# Tuning a minibinder against a Leptospira BolA protein

The target is a BolA family transcriptional regulator from unclassified Leptospira.

Target sequence: MRTTRIKNLLTDNFSPSKMEIIDFTNEHRGHSGQDGSDETHIRLHIGGEVFEDLTLLESHRRIQDCLKAEFASGLHALEIHILK

Starting binder, the first reference: MSEAEELIFVLAELAADFFLHSKSEEMETKFVLEEEEFKKLSEEDLYEIAQKVIEKIKKKYPKEYKKIIVELEAYYEGGEPFASIRIRKRRKNQ

Backbone model:
Amino acid sequence: MRTTRIKNLLTDNFSPSKMEIIDFTNEHRGHSGQDGSDETHIRLHIGGEVFEDLTLLESHRRIQDCLKAEFASGLHALEIHILK
Amino acid sequence: MSEAEELIFVLAELAADFFLHSKSEEMETKFVLEEEEFKKLSEEDLYEIAQKVIEKIKKKYPKEYKKIIVELEAYYEGGEPFASIRIRKRRKNQ
């Protein structure tokens, strides 16, 4: 599952103290025939001490770099909330 | 450039670079802005940033840059201010 891969990638790279990964593909399109199997639309909430030492720009850049393989394999949309 | 403009520019360039190395037809990244930074943005600012992103991509990928469309938006959703970066393939009838 994409959410499991994202969870593992972000845990390994950021050791977050707070994280929630939500698949919202059904809210966006094809919800009558779509059961979320593709997980193409992901909402991420993430927080941790690592972000305190990074600029907002570096935090976002690192998150996107961390997930670039998921974009290559069918992640269409990523919504990012960096928590205090 | 404001902090929000720089953030949007750098992340849009990164997204476009990733997109050009993928087989996807479209890609979006969306993130929360600080309220004060959001208020500094206009549609004209976003248009200019999108043009600068395309110019930067043109330098790296002089043949491929015409194949993509960069769309930048800023808006409230659920009481939070967002920036949205969408990259998609230019189609023959576009």

All structures and binding effects here are model predictions, and experiments might show otherwise.

## S to P at position 24, F to T at position 31

Problem: Would swapping the reference for this mutant improve predicted binding?

Solution: No, it is a setback. Binder loop position 24 only grazes target F71 either way. In the binder's first strand, T31 keeps contact with target H60 and adds a hydrogen bond, which may not repay the lost aromatic ring.

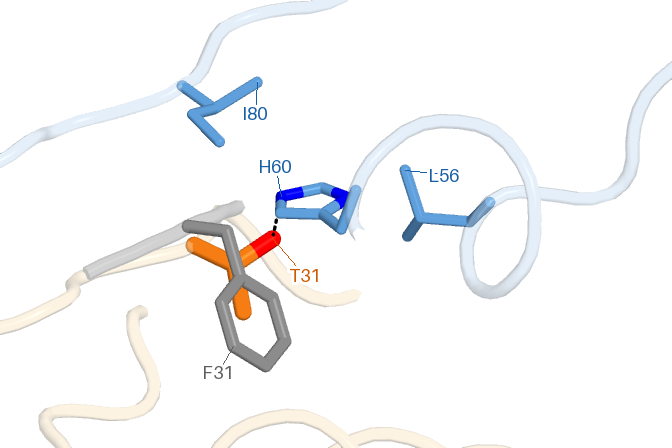
F to T at position 31, with the old side chain gray, the new orange, and target L56, H60 and I80 blue. In every panel, a dashed line is a polar contact in that particular model; some don't hold up in repeat predictions, and the text doesn't count them.

## L to E at position 11, L to Q at position 14

Problem: Which is predicted to bind more tightly, this mutant or the reference?

Solution: The reference, by far. In the binder's first helix, E11 hydrogen-bonds to target Q64, and Q14 to the target's R61 backbone. However, E11 still lies against target H60, where burying a carboxylate in place of leucine is probably costly.

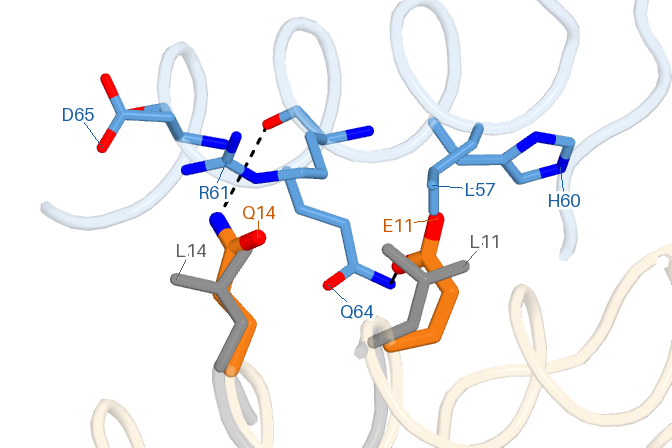
L to E at position 11 and L to Q at position 14, with target L57, H60, R61, Q64 and D65.

## M to T at position 27, F to K at position 82

Problem: Is this mutant modelled to bind more tightly than the reference?

Solution: Yes, and it becomes the reference. Binder position 27, in the first strand, moves from target F71 to H76. Position 82, in the third, trades packing against target E79 and H81 for a salt bridge to E79, which binder K30 gives up. Either substitution could account for the gain.

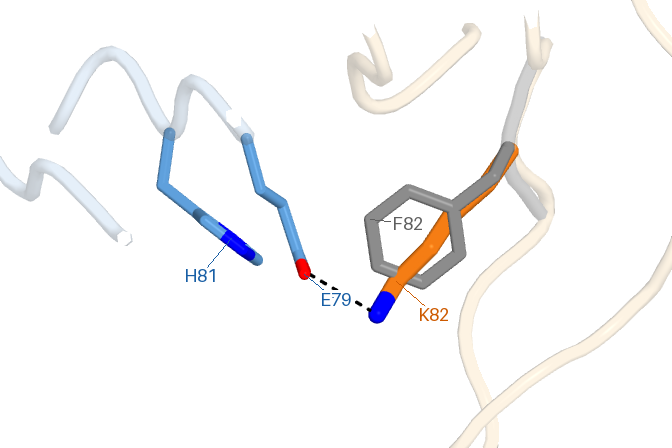
F to K at position 82, with target E79 and H81.

## E to N at position 26, E to D at position 77

Problem: Would these strand substitutions likely compromise the binder's hold?

Solution: Yes, severely, the prediction says. Binder position 26 still only brushes target H76, while the shorter D77 no longer sits near the like charge of target E79. That sounds helpful, but the binder shifts and loses contacts with target L57 and K68, possibly outweighing any relief.

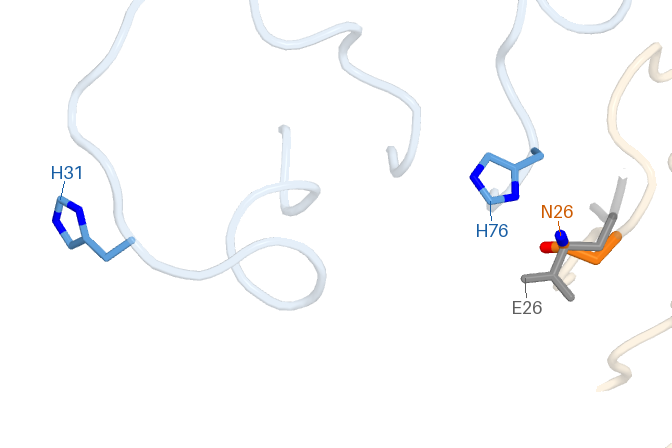
E to N at position 26, with target H31 and H76.

## L to F at position 7, L to A at position 14

Problem: Weaker or stronger: the binder with these helix substitutions?

Solution: Much weaker, as computed. Binder F7 meets the same target residues as leucine did: L56, L57 and H60. The small A14 gives up packing against target R61 and Q64. Lost packing or an awkward ring could be responsible.

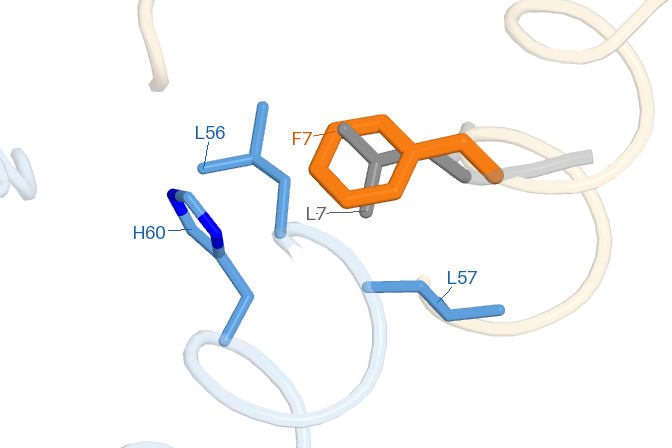
L to F at position 7, with target L56, L57 and H60.

## E to Q at position 6, E to T at position 28

Problem: Would adopting this mutant improve our predicted hold on the target?

Solution: Yes, an improvement, and both substitutions carry forward. Binder helix position 6 still rests on target L57, and strand position 28 keeps its backbone hydrogen bonds to target H76 and L78. Two negative charges disappear, but the unchanged contacts do not explain the gain.

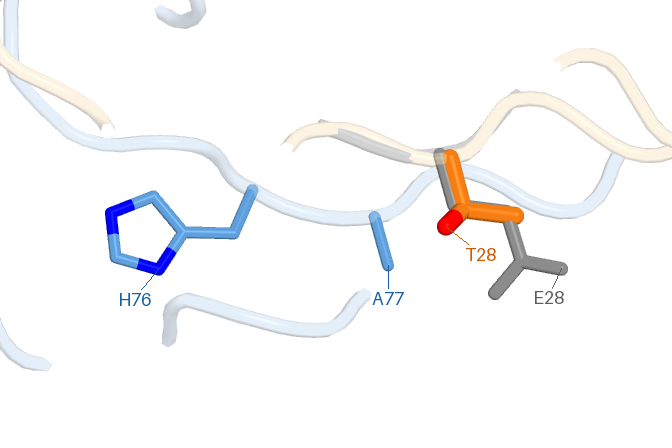
E to T at position 28, with target H76 and A77.

## T to S at position 27, K to R at position 30

Problem: Compare this mutant with the reference: which binds more tightly?

Solution: The reference, by a wide predicted margin. Binder R30 preserves lysine's contacts with target L78, E79 and I80. S27, lacking threonine's methyl group, nearly lets go of target H76, and binder Q6 leaves target L57. This thinner packing may contribute.

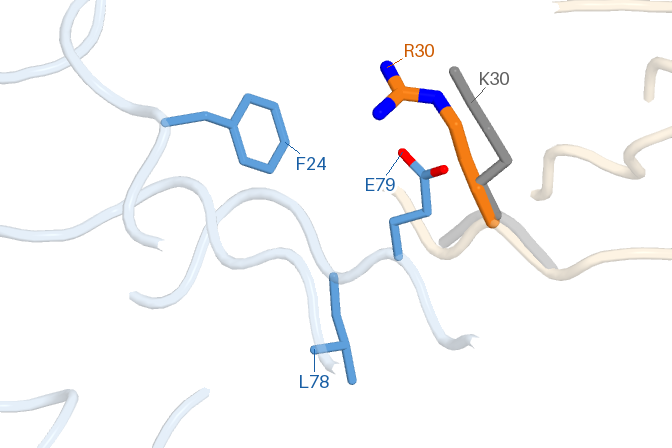
K to R at position 30, with target F24, L78 and E79.

## Q to F at position 6, T to F at position 28

Problem: Does this mutant bind the target more tightly than the reference?

Solution: No, modelled binding is far weaker. Binder F6 stays against target L57, while F28 keeps its backbone bonds and adds contact with target A77. These contacts leave the loss unexplained.

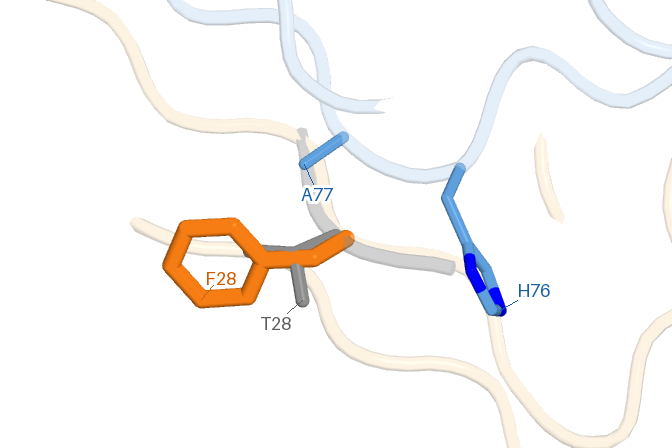
T to F at position 28, with target H76 and A77.

## F to S at position 18

Problem: Would this helix substitution likely compromise the binder's grip?

Solution: Yes, the expected loss is large. Binder F18 lies against target Q64, K68 and F71, whereas serine only skims the last two. The ring probably supplies a broad nonpolar surface that a small polar group cannot.

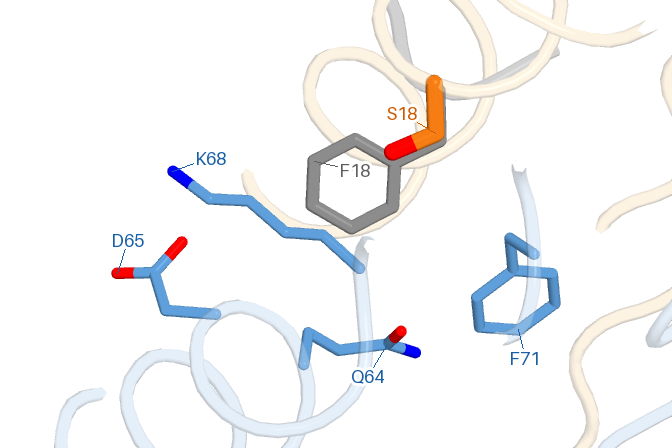
F to S at position 18, with target Q64, D65, K68 and F71.

## F to P at position 18

Problem: Weaker or stronger: the binder with proline here?

Solution: Far weaker, by prediction. Binder P18 still meets target Q64 and F71, but the binder repositions, and its L7 loses target L56 and L57. Proline lacks the backbone hydrogen that helices use for bonding, so it may distort this one.

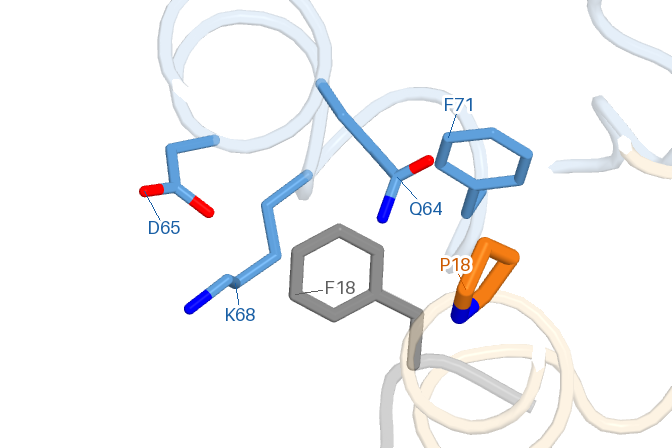
F to P at position 18, with target Q64, D65, K68 and F71.

## T to L at position 27

Problem: Would replacing the reference with this mutant improve our binder?

Solution: Yes, predicted binding improves, making this the reference. Binder position 27 switches from target H76 to F71, and binder T29 joins it there, although S22 loses target A72. Leucine's nonpolar branches plausibly suit the target's aromatic ring.

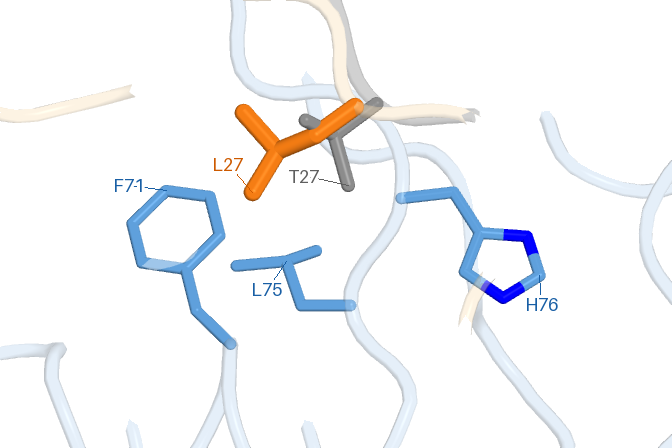
T to L at position 27, with target F71, L75 and H76.

## F to E at position 31

Problem: Which holds the target more tightly, this mutant or the reference?

Solution: The reference is predicted to, by far. Binder F31 rests against target H60, and a charged group probably replaces that packing poorly. The mutant cannot be placed reliably on the target, so its contacts are unknown.

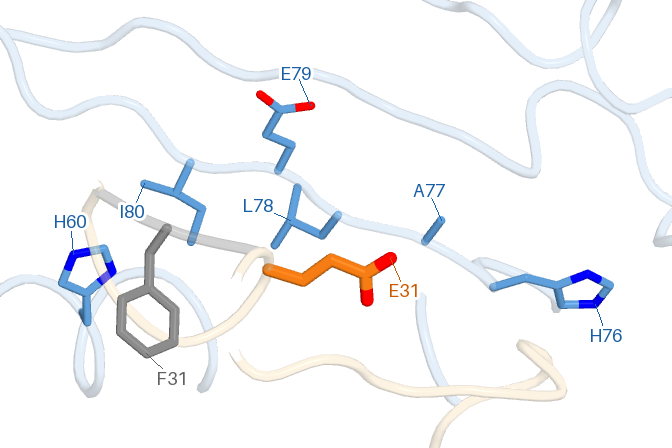
F to E at position 31, overlaid on the reference pose, with target H60, H76, A77, L78, E79 and I80.

## K to N at position 30

Problem: Does this mutant grip the target more tightly than the reference?

Solution: No, computed binding is weaker. Binder N30 retains the backbone bonds to target L78 and I80 and the packing against E79. The contacts offer no explanation, though losing a positive charge beside that glutamate may matter.

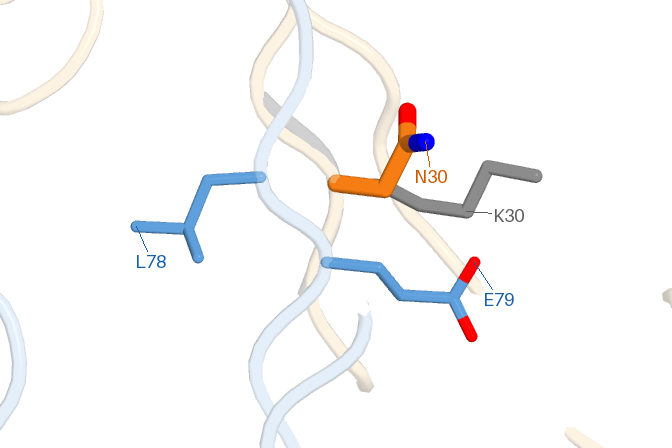
K to N at position 30, with target L78 and E79.

## L to V at position 11, F to G at position 18

Problem: Would these substitutions likely loosen the binder's hold?

Solution: Yes, greatly, as modelled. Binder V11 still reaches target H60, but G18 loses target Q64, K68 and F71. Removing that ring fits the earlier losses at position 18, although valine may contribute too.

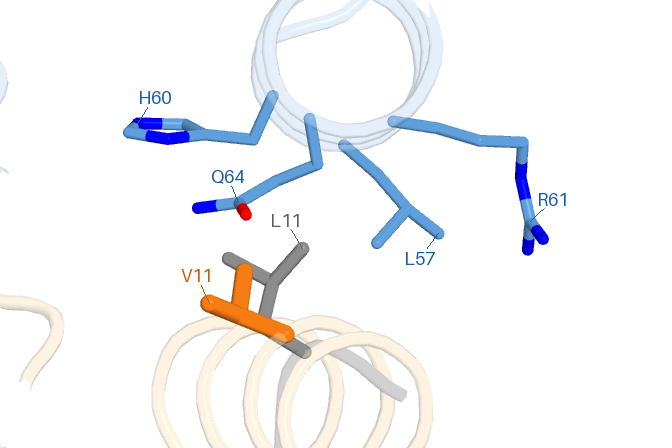
L to V at position 11, with target L57, H60, R61 and Q64.

## F to Y at position 31, K to R at position 82

Problem: Weaker or stronger: the binder with this pair?

Solution: Much weaker in the prediction. Binder Y31 keeps target H60, adds I80 and hydrogen-bonds to Q64. R82 loses the salt bridge to target E79, which binder K30 takes over. Burying a hydroxyl or rearranging the charges might outweigh the added contacts.

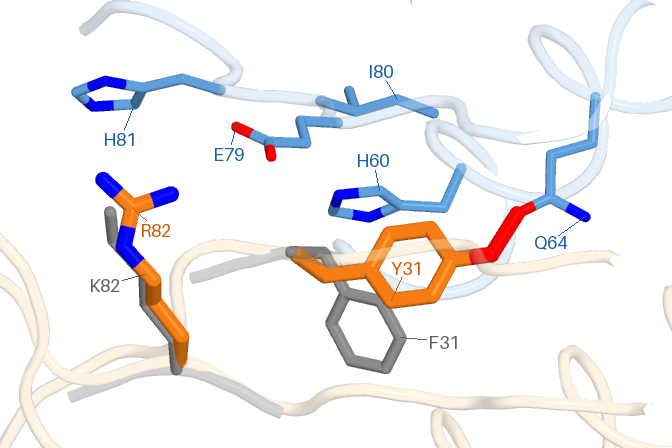
F to Y at position 31 and K to R at position 82, with target H60, Q64, E79, I80 and H81.

## L to Y at position 27

Problem: Would trading the reference for this mutant improve expected binding?

Solution: No, it is a major setback. Binder Y27 keeps target F71 and adds H76, but binder T29 leaves F71 to hydrogen-bond with target Q64 and the L78 backbone. The bulkier side chain seems to disturb the packing around F71.

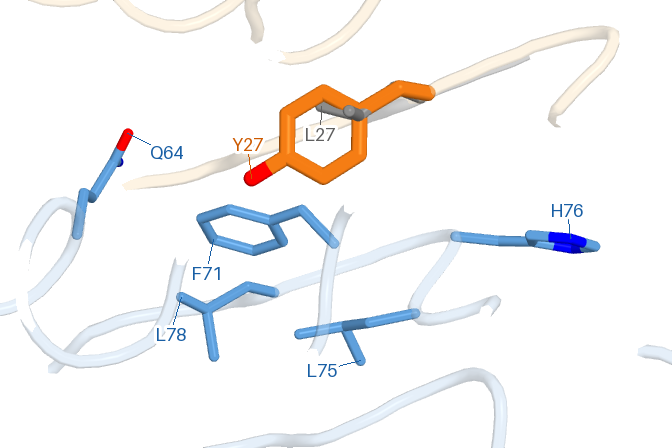
L to Y at position 27, with target Q64, F71, L75, H76 and L78.

## S to T at position 24, K to Y at position 82

Problem: Does this mutant bind more tightly than the reference?

Solution: No, predicted binding is essentially unchanged, so the reference stays. Binder T24 keeps serine's hydrogen bond to target H76 and adds packing. Y82 exchanges the salt bridge with target E79 for contact with H81, while binder K30 picks up that bridge, perhaps compensating.

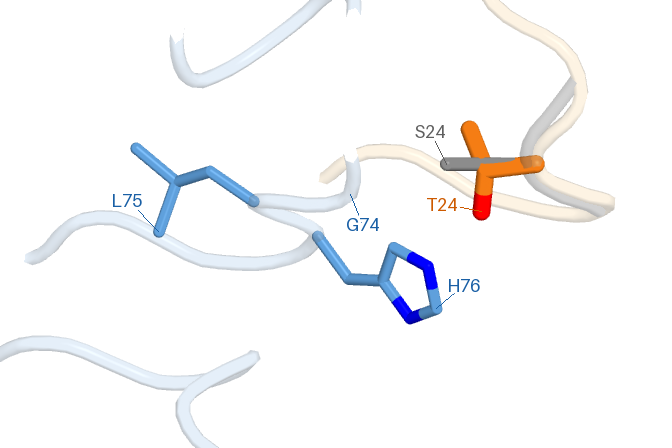
S to T at position 24, with target G74, L75 and H76.

## L to Y at position 7, L to F at position 27

Problem: Would these substitutions likely compromise binding?

Solution: Yes, the computed loss is large. Binder Y7 keeps target L56 but loses L57 and H60. F27 keeps target F71 and gains L78 and a backbone bond to H76, yet binder K30 loses its backbone bond to target L78. Both rings may be too bulky.

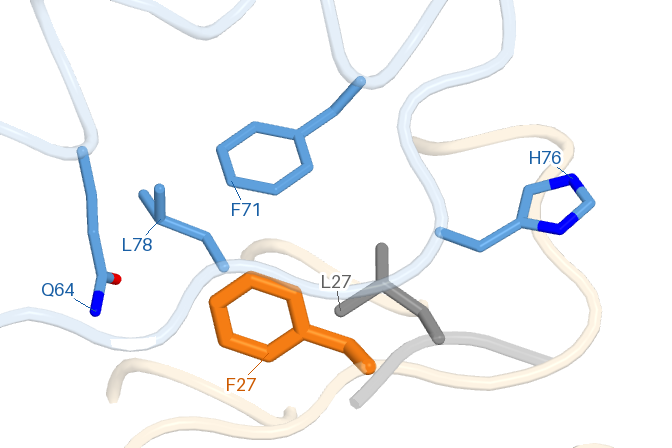
L to F at position 27, with target Q64, F71, H76 and L78.

## L to G at position 27

Problem: Weaker or stronger: the binder with glycine here?

Solution: Far weaker, as predicted. Binder G27 only grazes target H76, and both it and T29 lose target F71. Missing packing and a more flexible strand are plausible causes.

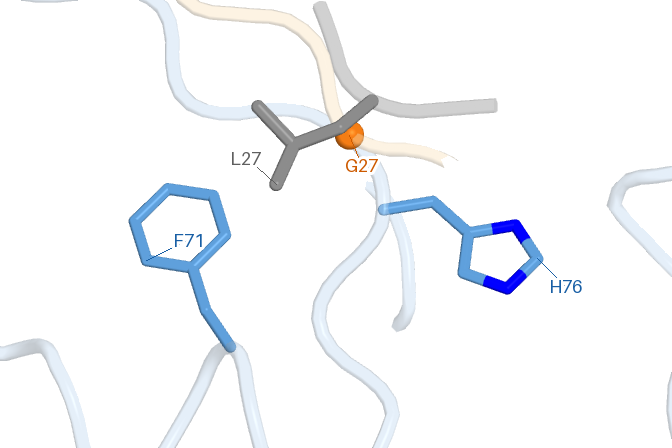
L to G at position 27, with target F71 and H76.

## What this target wants from a binder

The best design carries E to Q at position 6, M to L at position 27, E to T at position 28 and F to K at position 82. It is predicted to bind far better than the start, with a confidently modelled interface.

Final sequence: MSEAEQLIFVLAELAADFFLHSKSEELTTKFVLEEEEFKKLSEEDLYEIAQKVIEKIKKKYPKEYKKIIVELEAYYEGGEPKASIRIRKRRKNQ

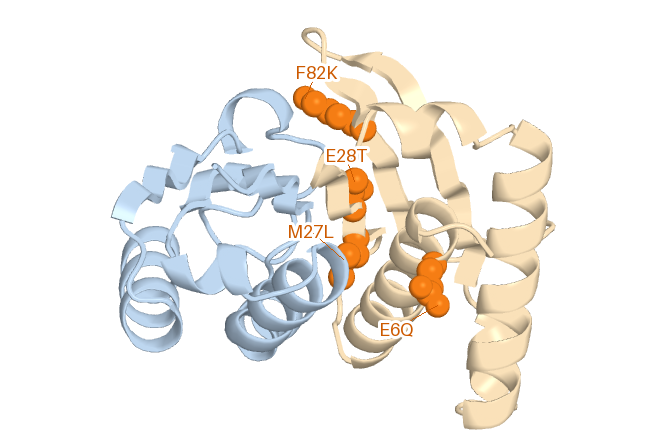
The final complex, with the target pale blue, the binder pale orange and substituted side chains as orange spheres.

The predictions favor a nonpolar helix face, with binder L7, V10, L11 and L14 covering target L56, L57, H60 and Q64, and the ring of binder F18 against target Q64, K68 and F71. Alongside, binder T28 and K30 pair through their backbones with target H76, L78 and I80.

On that binder strand, they favor a medium aliphatic side chain, leucine, at position 27 against target F71, lysine at 30 beside target E79, and phenylalanine at 31 against target H60. Binder position 82 appears more flexible, with lysine bridging to target E79 or, alongside T24, tyrosine meeting target H81.

They disfavor removing the rings at binder positions 18 and 31, and tyrosine or glycine at 27. Paired substitutions also caution against polar residues at 11 and 14 and aromatics at 6, 7 and 28. Extra hydrogen bonds alone are no guarantee of better predicted binding.